Side-chain changes in a nanobody modelled against phosphoribosyl-AMP cyclohydrolase

The starting design is a nanobody (VHH) modelled with all three of its CDR loops against phosphoribosyl-AMP cyclohydrolase, an enzyme of histidine biosynthesis. Nothing here is measured: the structures and every judgement of binding come from computation.

Target sequence: MVELNFEKSVDGLLPAVVQDYVSGEVLMLAYINKLSWEKTLETGQAHYWSRSRNSLWLKGESSGNVQVIHDILVDCDSDTVVFKVDQIGDAACHTGHRSCFFRRVHQGELVVEGKPLFDPAQVYGSK

Starting nanobody: QVQLQESGGGLVQAGGSLRLSCAASGTFYFIGEMGWYRQAPGKERELVASINNLGYAKYADSVKGRFTISRDNAKNTVYLQMNSLKPEDTAVYYCAVTYRPRGRPDGEYEYWGQGTQVTVSS

Structure prediction before any mutation:
């Protein structure tokens, strides 16, 4: 298996930038540790480490909106990766937006761009 | 919509080698796993080896160290190099691939080849 420099981080986490495989749109940023990295390589589906839950996280486990890995890029220091993915269900963000980066800084304010692709309350059961 | 073209089987003496090929063609966006299964007379079909698009390979215990799976993603072709062949490797070898259409949560499909006879004489 390709190995990453997890020892460079105090908490053993490295960032993963997630892009749409076709368009190149940046969808989200999340963190991986050695376990989630190995699961991603083994399954071809993006796995992350949830800092808040201190546990492995298969992206889209609840919604079915997994991220199928088409390609992986590794930076020059082997401490950051890019996952080029097919985002099943089109929305990468729990808010229903395709990208988690849906707000623009404009004239000192955050301006929402676009609309959610689905109602998060109907998919995740929250209000 | 996916077609599989298998080649490379035949008759070989024990201790010999064969190389199987399977090329996928047709209308598809993404082939996830490619691999080989085998079925001997009177036995159930079993996994021999598989490899995903990232190069992660799995092998049956009975072939580890003797068989090597590889794939060329640009050609959508999977290869099985079979070395140190034994009479118990005699079987029909089936190429199999999984295909997933873009964006569809329930869209994983399996496609199977016609099978290639491998016969290892003692």
């Amino acid at each position: 298996m390709v190995e990453l420099n997890f020892e460079k981080s105090v908490d053993g986490l490295l960032p993963a930038v997630v892009q749409d495989y076709v368009s190149g749109e940046v969808l989200m940023l999340a963190y991986i540790n050695k376990l989630s990295w190995e699961k991603t390589l083994e399954t071809g589906q993006a796995h992350y480490w949830s800092r808040s839950r201190n546990s492995l996280w298969l992206k889209g486990e609840s919604s079915g909106n997994v991220q199928v890995i088409h390609d992986i890029l590794v930076d020059c220091d082997s401490d950051t990766v890019v996952f080029k993915v097919d985002q099943i269900g089109d929305a990468a963000c729990h808010t229903g937006h395709r990208s988690c980066f849906f707000r623009r800084v404009h004239q000192g304010e955050l301006v929402v761009e676009g609309k959610p692709l689905f109602d998060p309350a109907q998919v995740y059961g929250s209000k | 919509q996916v077609q599989l073209q298998e080649s490379g089987g035949g008759l070989v003496q024990a201790g010999g080698s064969l190389r199987l090929s399977c090329a996928a063609s047709g209308t598809f966006y993404f082939i996830g796993e490619m691999g080989w299964y085998r079925q001997a007379p009177g036995k159930e079909r079993e996994l021999v080896a598989s490899i995903n698009n990232l190069g992660y390979a799995k092998y049956a215990d009975s072939v580890k160290g003797r068989f090597t799976i590889s794939r060329d993603n640009a050609k959508n072709t999977v290869y099985l190099q079979m070395n140190s062949l034994k009479p118990e490797d005699t079987a029909v070898y089936y190429c199999a691939v999984t295909y997933r259409p873009r964006g569809r949560p329930d869209g994983e499909y399996e496609y199977w080849g016609q099978g290639t006879q491998v016969t290892v004489s003692s």

Residues are numbered sequentially along each chain, without an antibody numbering scheme. In CDR1, F30 lies against the target's strand residues V68 and H70. In CDR2, N52 hydrogen-bonds to the backbone of the target's helical L41 and E42, and N53 to that of I69. Binder L54 nestles against target L41, I69 and I72, while Y56 rests on M1 and E42 and hydrogen-bonds to the latter.

In CDR3, R100 leans on the target's V68 and I88, and P105 also covers I88. Binder R102 forms a salt bridge with target D20 and touches V22 and D86, close to the like charge of the target's R98. The backbone of binder G103 hydrogen-bonds to target D86 and G89.

1. With R100K in CDR3, predicted binding is far weaker. The arginine lies against the target's V68 and I88, whereas the lysine variant cannot be placed reliably on the target. Lysine keeps the positive charge, so the arginine's longer reach or flat guanidinium group probably matters.

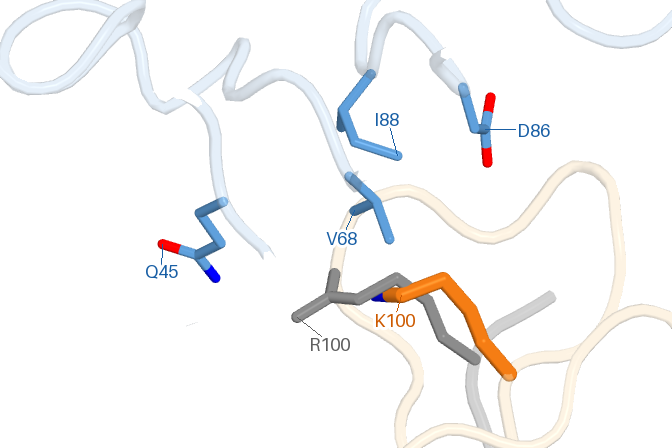
R100K with target Q45, V68, D86 and I88; close-ups show the old side chain in gray, the new one in orange and target residues in blue. These views use one predicted model apiece and draw its polar contacts as dashes; the discussion ignores those that don't recur across predictions.

2. The variant carrying R100F and P101Y is a much poorer predicted binder than the start. It gives up the arginine's contacts with target V68 and I88, along with a proline that only grazes D86, and no dependable binding mode emerges. Either mutation could be responsible, although the first variant already shows position 100 to be sensitive.

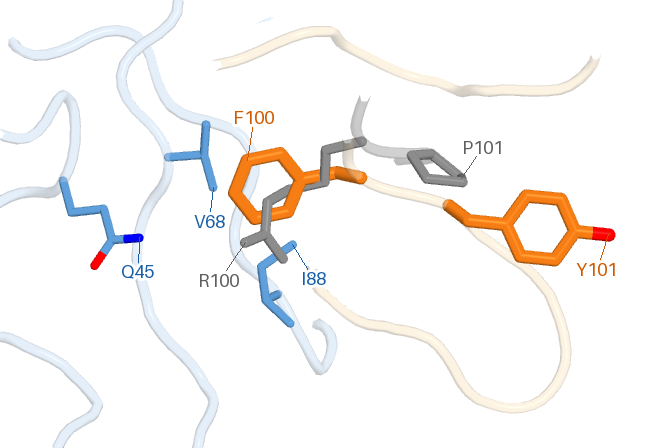
R100F and P101Y with target Q45, V68 and I88.

3. P101K alone is predicted to improve binding, and this variant becomes the best design so far. Lysine, like proline, only brushes the target's D86, so the contacts do not explain the gain. A freer CDR3 backbone or a positive charge near the aspartate may help.

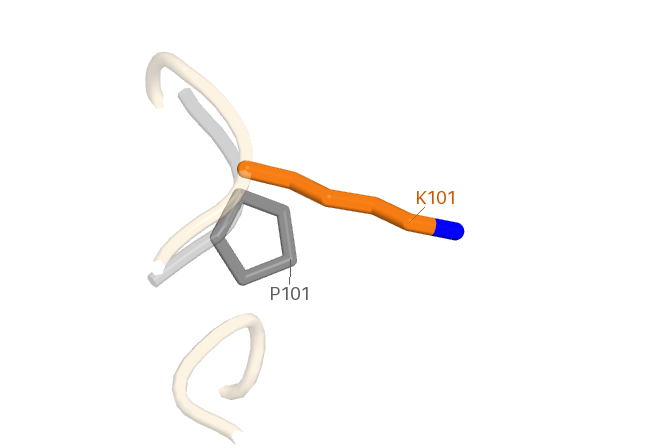
P101K, with no target residue near enough to draw.

4. Adding Y29V and G103F gives a variant expected to be a weaker binder. In CDR1, valine loses the tyrosine's faint contact with target Y21. In CDR3, phenylalanine lies against target D86 and I88, but the glycine's backbone hydrogen bonds to D86 and G89 disappear, and binder R100 leaves V68. The added bulk may be a poor exchange for those bonds, though the two mutations are not separated.

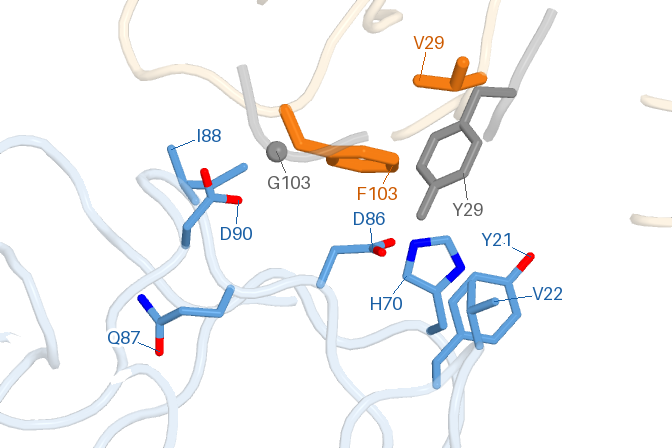
G103F and Y29V with target Y21, V22, H70, D86, Q87, I88 and D90.

5. The combination of A57T, R104T and P105A is inferior by the score. Position 57 makes no lasting contact with either side chain, and position 104 remains marginal, but alanine keeps little of the proline's hold on target I88. Binder R102 also leaves D20 and V22. Neither its escape from the target's R98 nor a new contact between binder Y29 and target D86 appears to compensate.

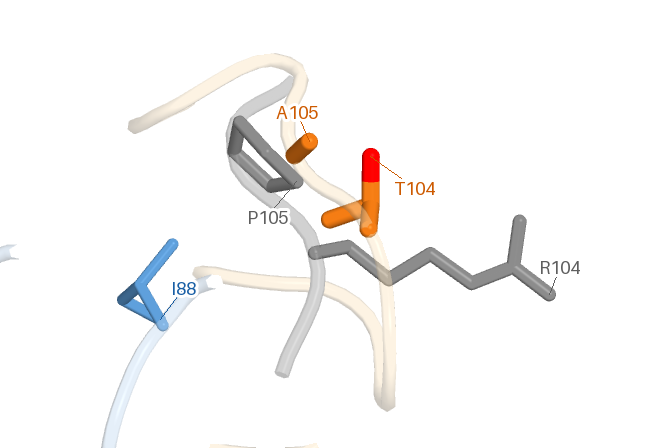
P105A and R104T with target I88.

6. Y56Q in CDR2 is predicted to impair binding severely. In the best design so far, the tyrosine spreads across the target's M1, L41 and E42; with glutamine, the model finds no trustworthy placement. Glutamine can still hydrogen-bond, which suggests that the broad aromatic surface is what this patch needs.

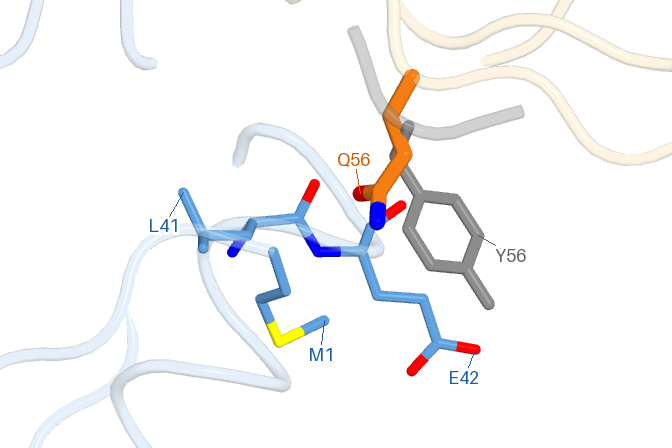
Y56Q with target M1, L41 and E42.

7. With G32P and Y56W, predicted binding is essentially unchanged, and the pair is set aside. Position 32 in CDR1 has no persistent target contact before or after. Tryptophan covers the same target residues as tyrosine, M1, L41 and E42, consistent with either ring serving here.

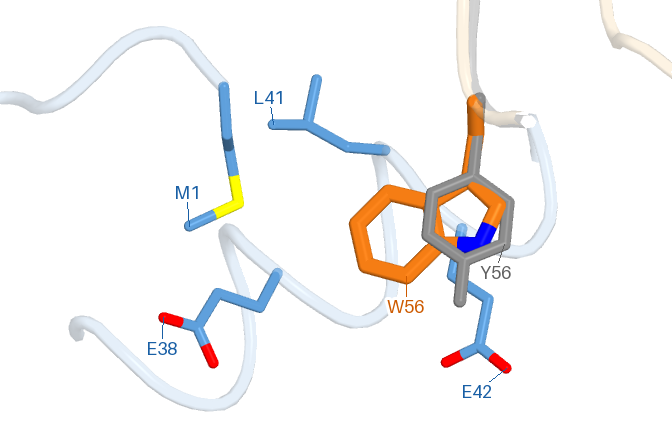
Y56W with target M1, E38, L41 and E42.

8. R104Q in CDR3 makes a poorer predicted binder. The arginine only skims target I88, and glutamine loses even that. The larger change is two residues away, where binder R102 loses its salt bridge to D20 and its contact with V22, while also moving from the target's R98. Position 104 may therefore act through the shape of the loop.

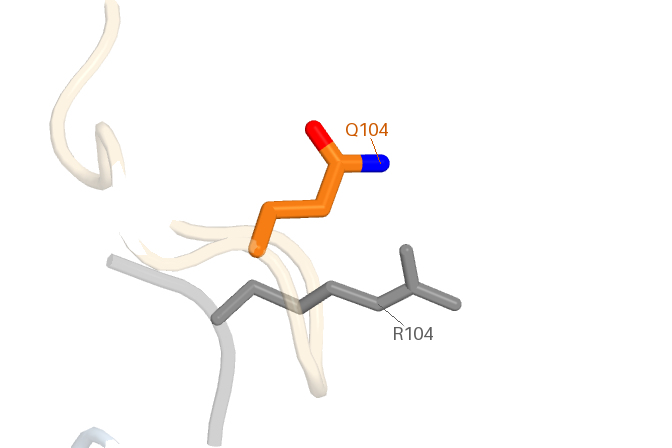
R104Q, with no target residue within drawing range.

9. G103A is expected to give a weaker binder. One added methyl group replaces the backbone hydrogen bonds to target D86 and G89 with a glancing contact at D86. Binder R100 slips off V68, and R102 off D20 and V22, although Y29 gains a hydrogen bond to target D86 and R104 a salt bridge to D90. Together with the phenylalanine variant, this suggests that the loop needs glycine's small size or backbone freedom.

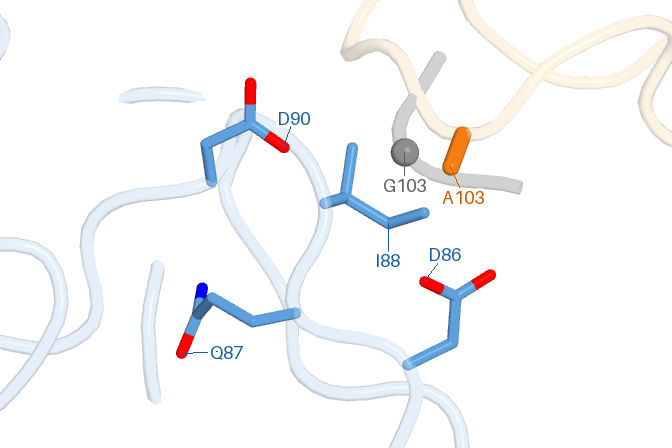
G103A with target D86, Q87, I88 and D90.

10. Y99E together with R104Q is superior by the score, and both join P101K in the best design so far. Position 99 has no sustained target contact, and position 104 stays at the fringe of I88. Binder F30 even loses target V68, and G103 its bond to G89, so the contacts do not account for the gain. Since R104Q alone is unfavorable on the same background, Y99E makes the difference in this pairing, perhaps by adjusting CDR3 so that R102 keeps its salt bridge.

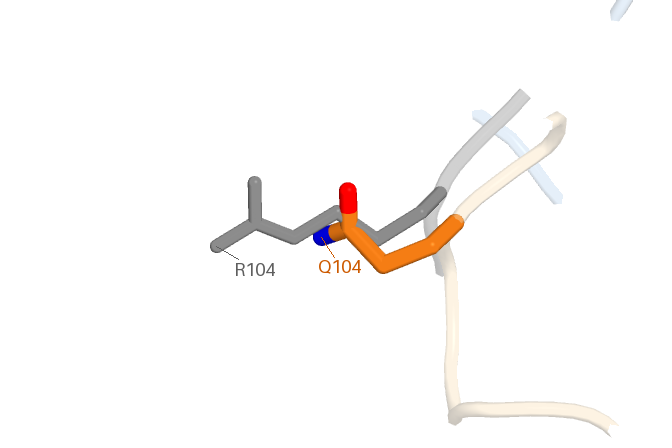
R104Q in the variant that also carries Y99E, with no target residue close enough to show.

11. Predicted binding is stronger with Y29H, G32P and Y56W, and all three are carried forward. By this stage binder Y29 lies against target V22 and H70 and hydrogen-bonds to H70; histidine instead hydrogen-bonds to Y21. Tryptophan adds target L41 to the tyrosine's M1 and E42, while P32 makes no regular contact. Binder F30 also regains V68, and R102 picks up Y21. The earlier neutral result for G32P with Y56W hints at a role for histidine, but the background differs, so the credit remains uncertain.

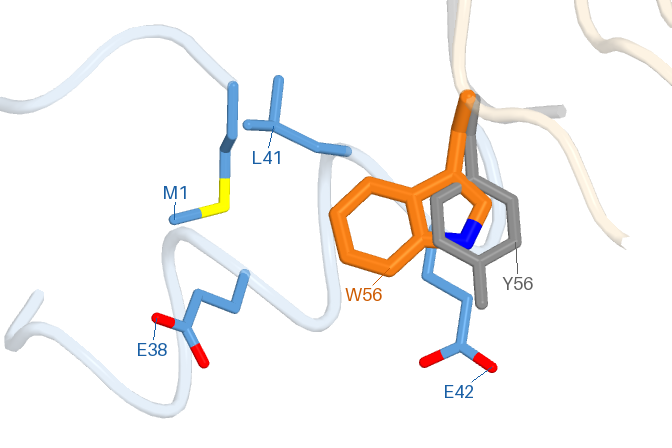
Y56W with target M1, E38, L41 and E42.

12. F28P and E110R leave predicted binding about level, and neither is kept. These CDR1 and CDR3 positions make no stable target contact in either form. The hydrogen bond from binder H29 to target Y21 vanishes without evident cost, which cautions against crediting that bond with the preceding gain.

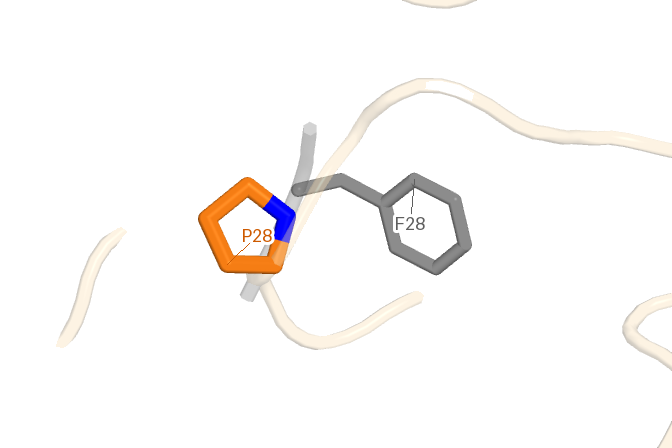
F28P, with the old binder laid onto the new pose and no target residue near enough to draw.

13. The variant with N52R and P105R is expected to be a far weaker binder. Long, charged side chains replace an asparagine bonded to the backbone of target L41 and E42 and a proline resting on I88. No convincing complex results. Arginine may fit poorly at either close contact, but the blame cannot be divided.

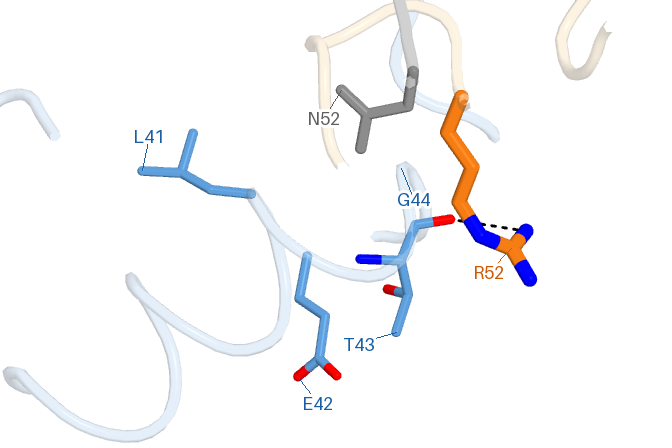
N52R with target L41, E42, T43 and G44.

14. R100I is predicted to impair binding sharply. Isoleucine touches the target's V68 just as arginine does, so the contacts do not explain the loss. Neither lysine's charge nor isoleucine's hydrophobicity suffices, suggesting that arginine's particular combination of length, shape and polarity matters.

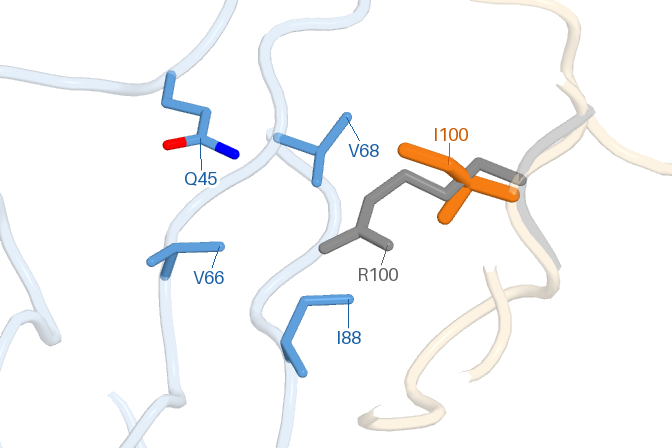
R100I with target Q45, V66, V68 and I88.

15. R102K with P105L yields a poorer predicted binder. Lysine keeps neither the salt bridge to target D20 nor the contacts with Y21 and V22, and leucine leaves I88 to graze the target's Q45 and L58. Binder G103 loses its bond to D86. New contacts from binder F30, P32 and K58 to target Y21, V68 and E42, respectively, suggest a shifted pose that does not make up for the CDR3 losses.

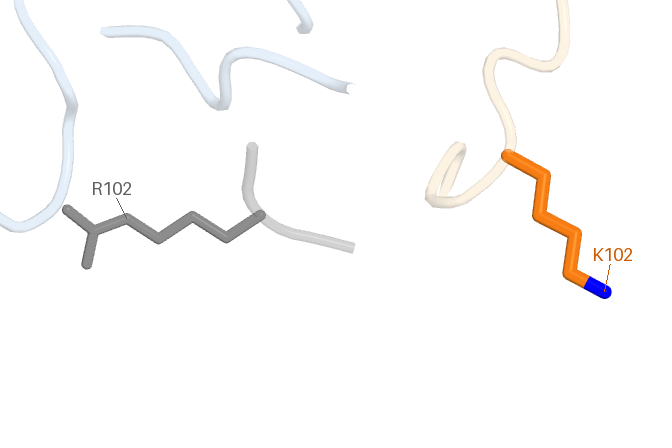
R102K, with the old binder laid onto the new pose and no target residue within drawing range.

16. With N53M, W56R and K58S, all in CDR2, predicted binding is much weaker. The mutations remove the asparagine bonded to the backbone of target I69, the ring covering M1, L41 and E42, and a lysine at the edge of E42. The variant has no reliable placement. Losing the ring echoes Y56Q, although the other mutations may contribute.

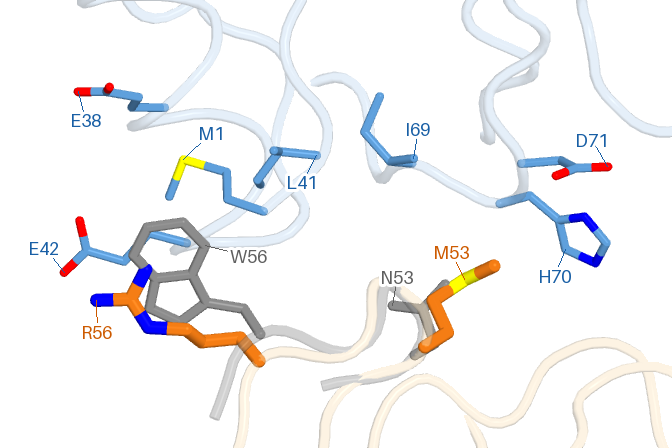
W56R and N53M with target M1, E38, L41, E42, I69, H70 and D71.

The best design overall is variant 11, carrying Y29H, G32P, Y56W, Y99E, P101K and R104Q. It is a far better predicted binder than the start, with an interface modelled at moderate confidence.

Final nanobody: QVQLQESGGGLVQAGGSLRLSCAASGTFHFIPEMGWYRQAPGKERELVASINNLGWAKYADSVKGRFTISRDNAKNTVYLQMNSLKPEDTAVYYCAVTERKRGQPDGEYEYWGQGTQVTVSS

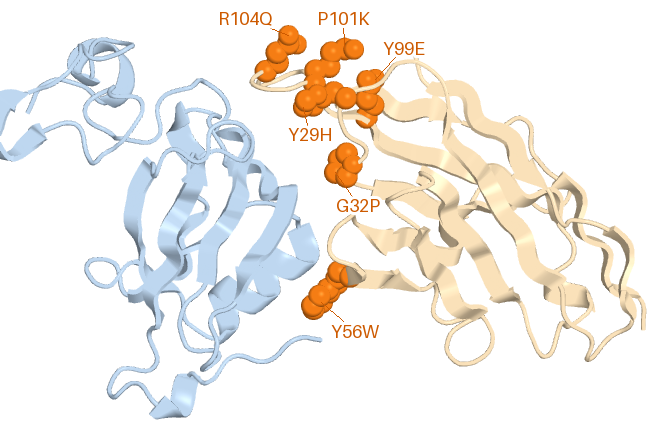
The whole final complex, with the target pale blue, the binder pale orange and side chains that differ from the start as orange spheres.

Against this target, the predictions favor an aromatic residue at binder position 56 over target M1, L41 and E42, arginine at 100 beside V68, and glycine at 103 for backbone bonds to D86 and G89. They also favor keeping R102 paired with target D20 and P105 on I88, though these two are changed only alongside other mutations. The modelled interface further rests on compact polar N52 and N53, which bond to the target backbone but are likewise never changed alone, and on hydrophobic F30 and L54, which are never varied.

The predicted gains come with changes around these anchors: lysine at 101, glutamate at 99 paired with glutamine at 104, and histidine at 29 together with P32 and W56. The predictions argue against replacing R100, even with lysine, removing the ring at 56, adding a side chain at 103, or making nearby changes that pull binder R102 away from target D20.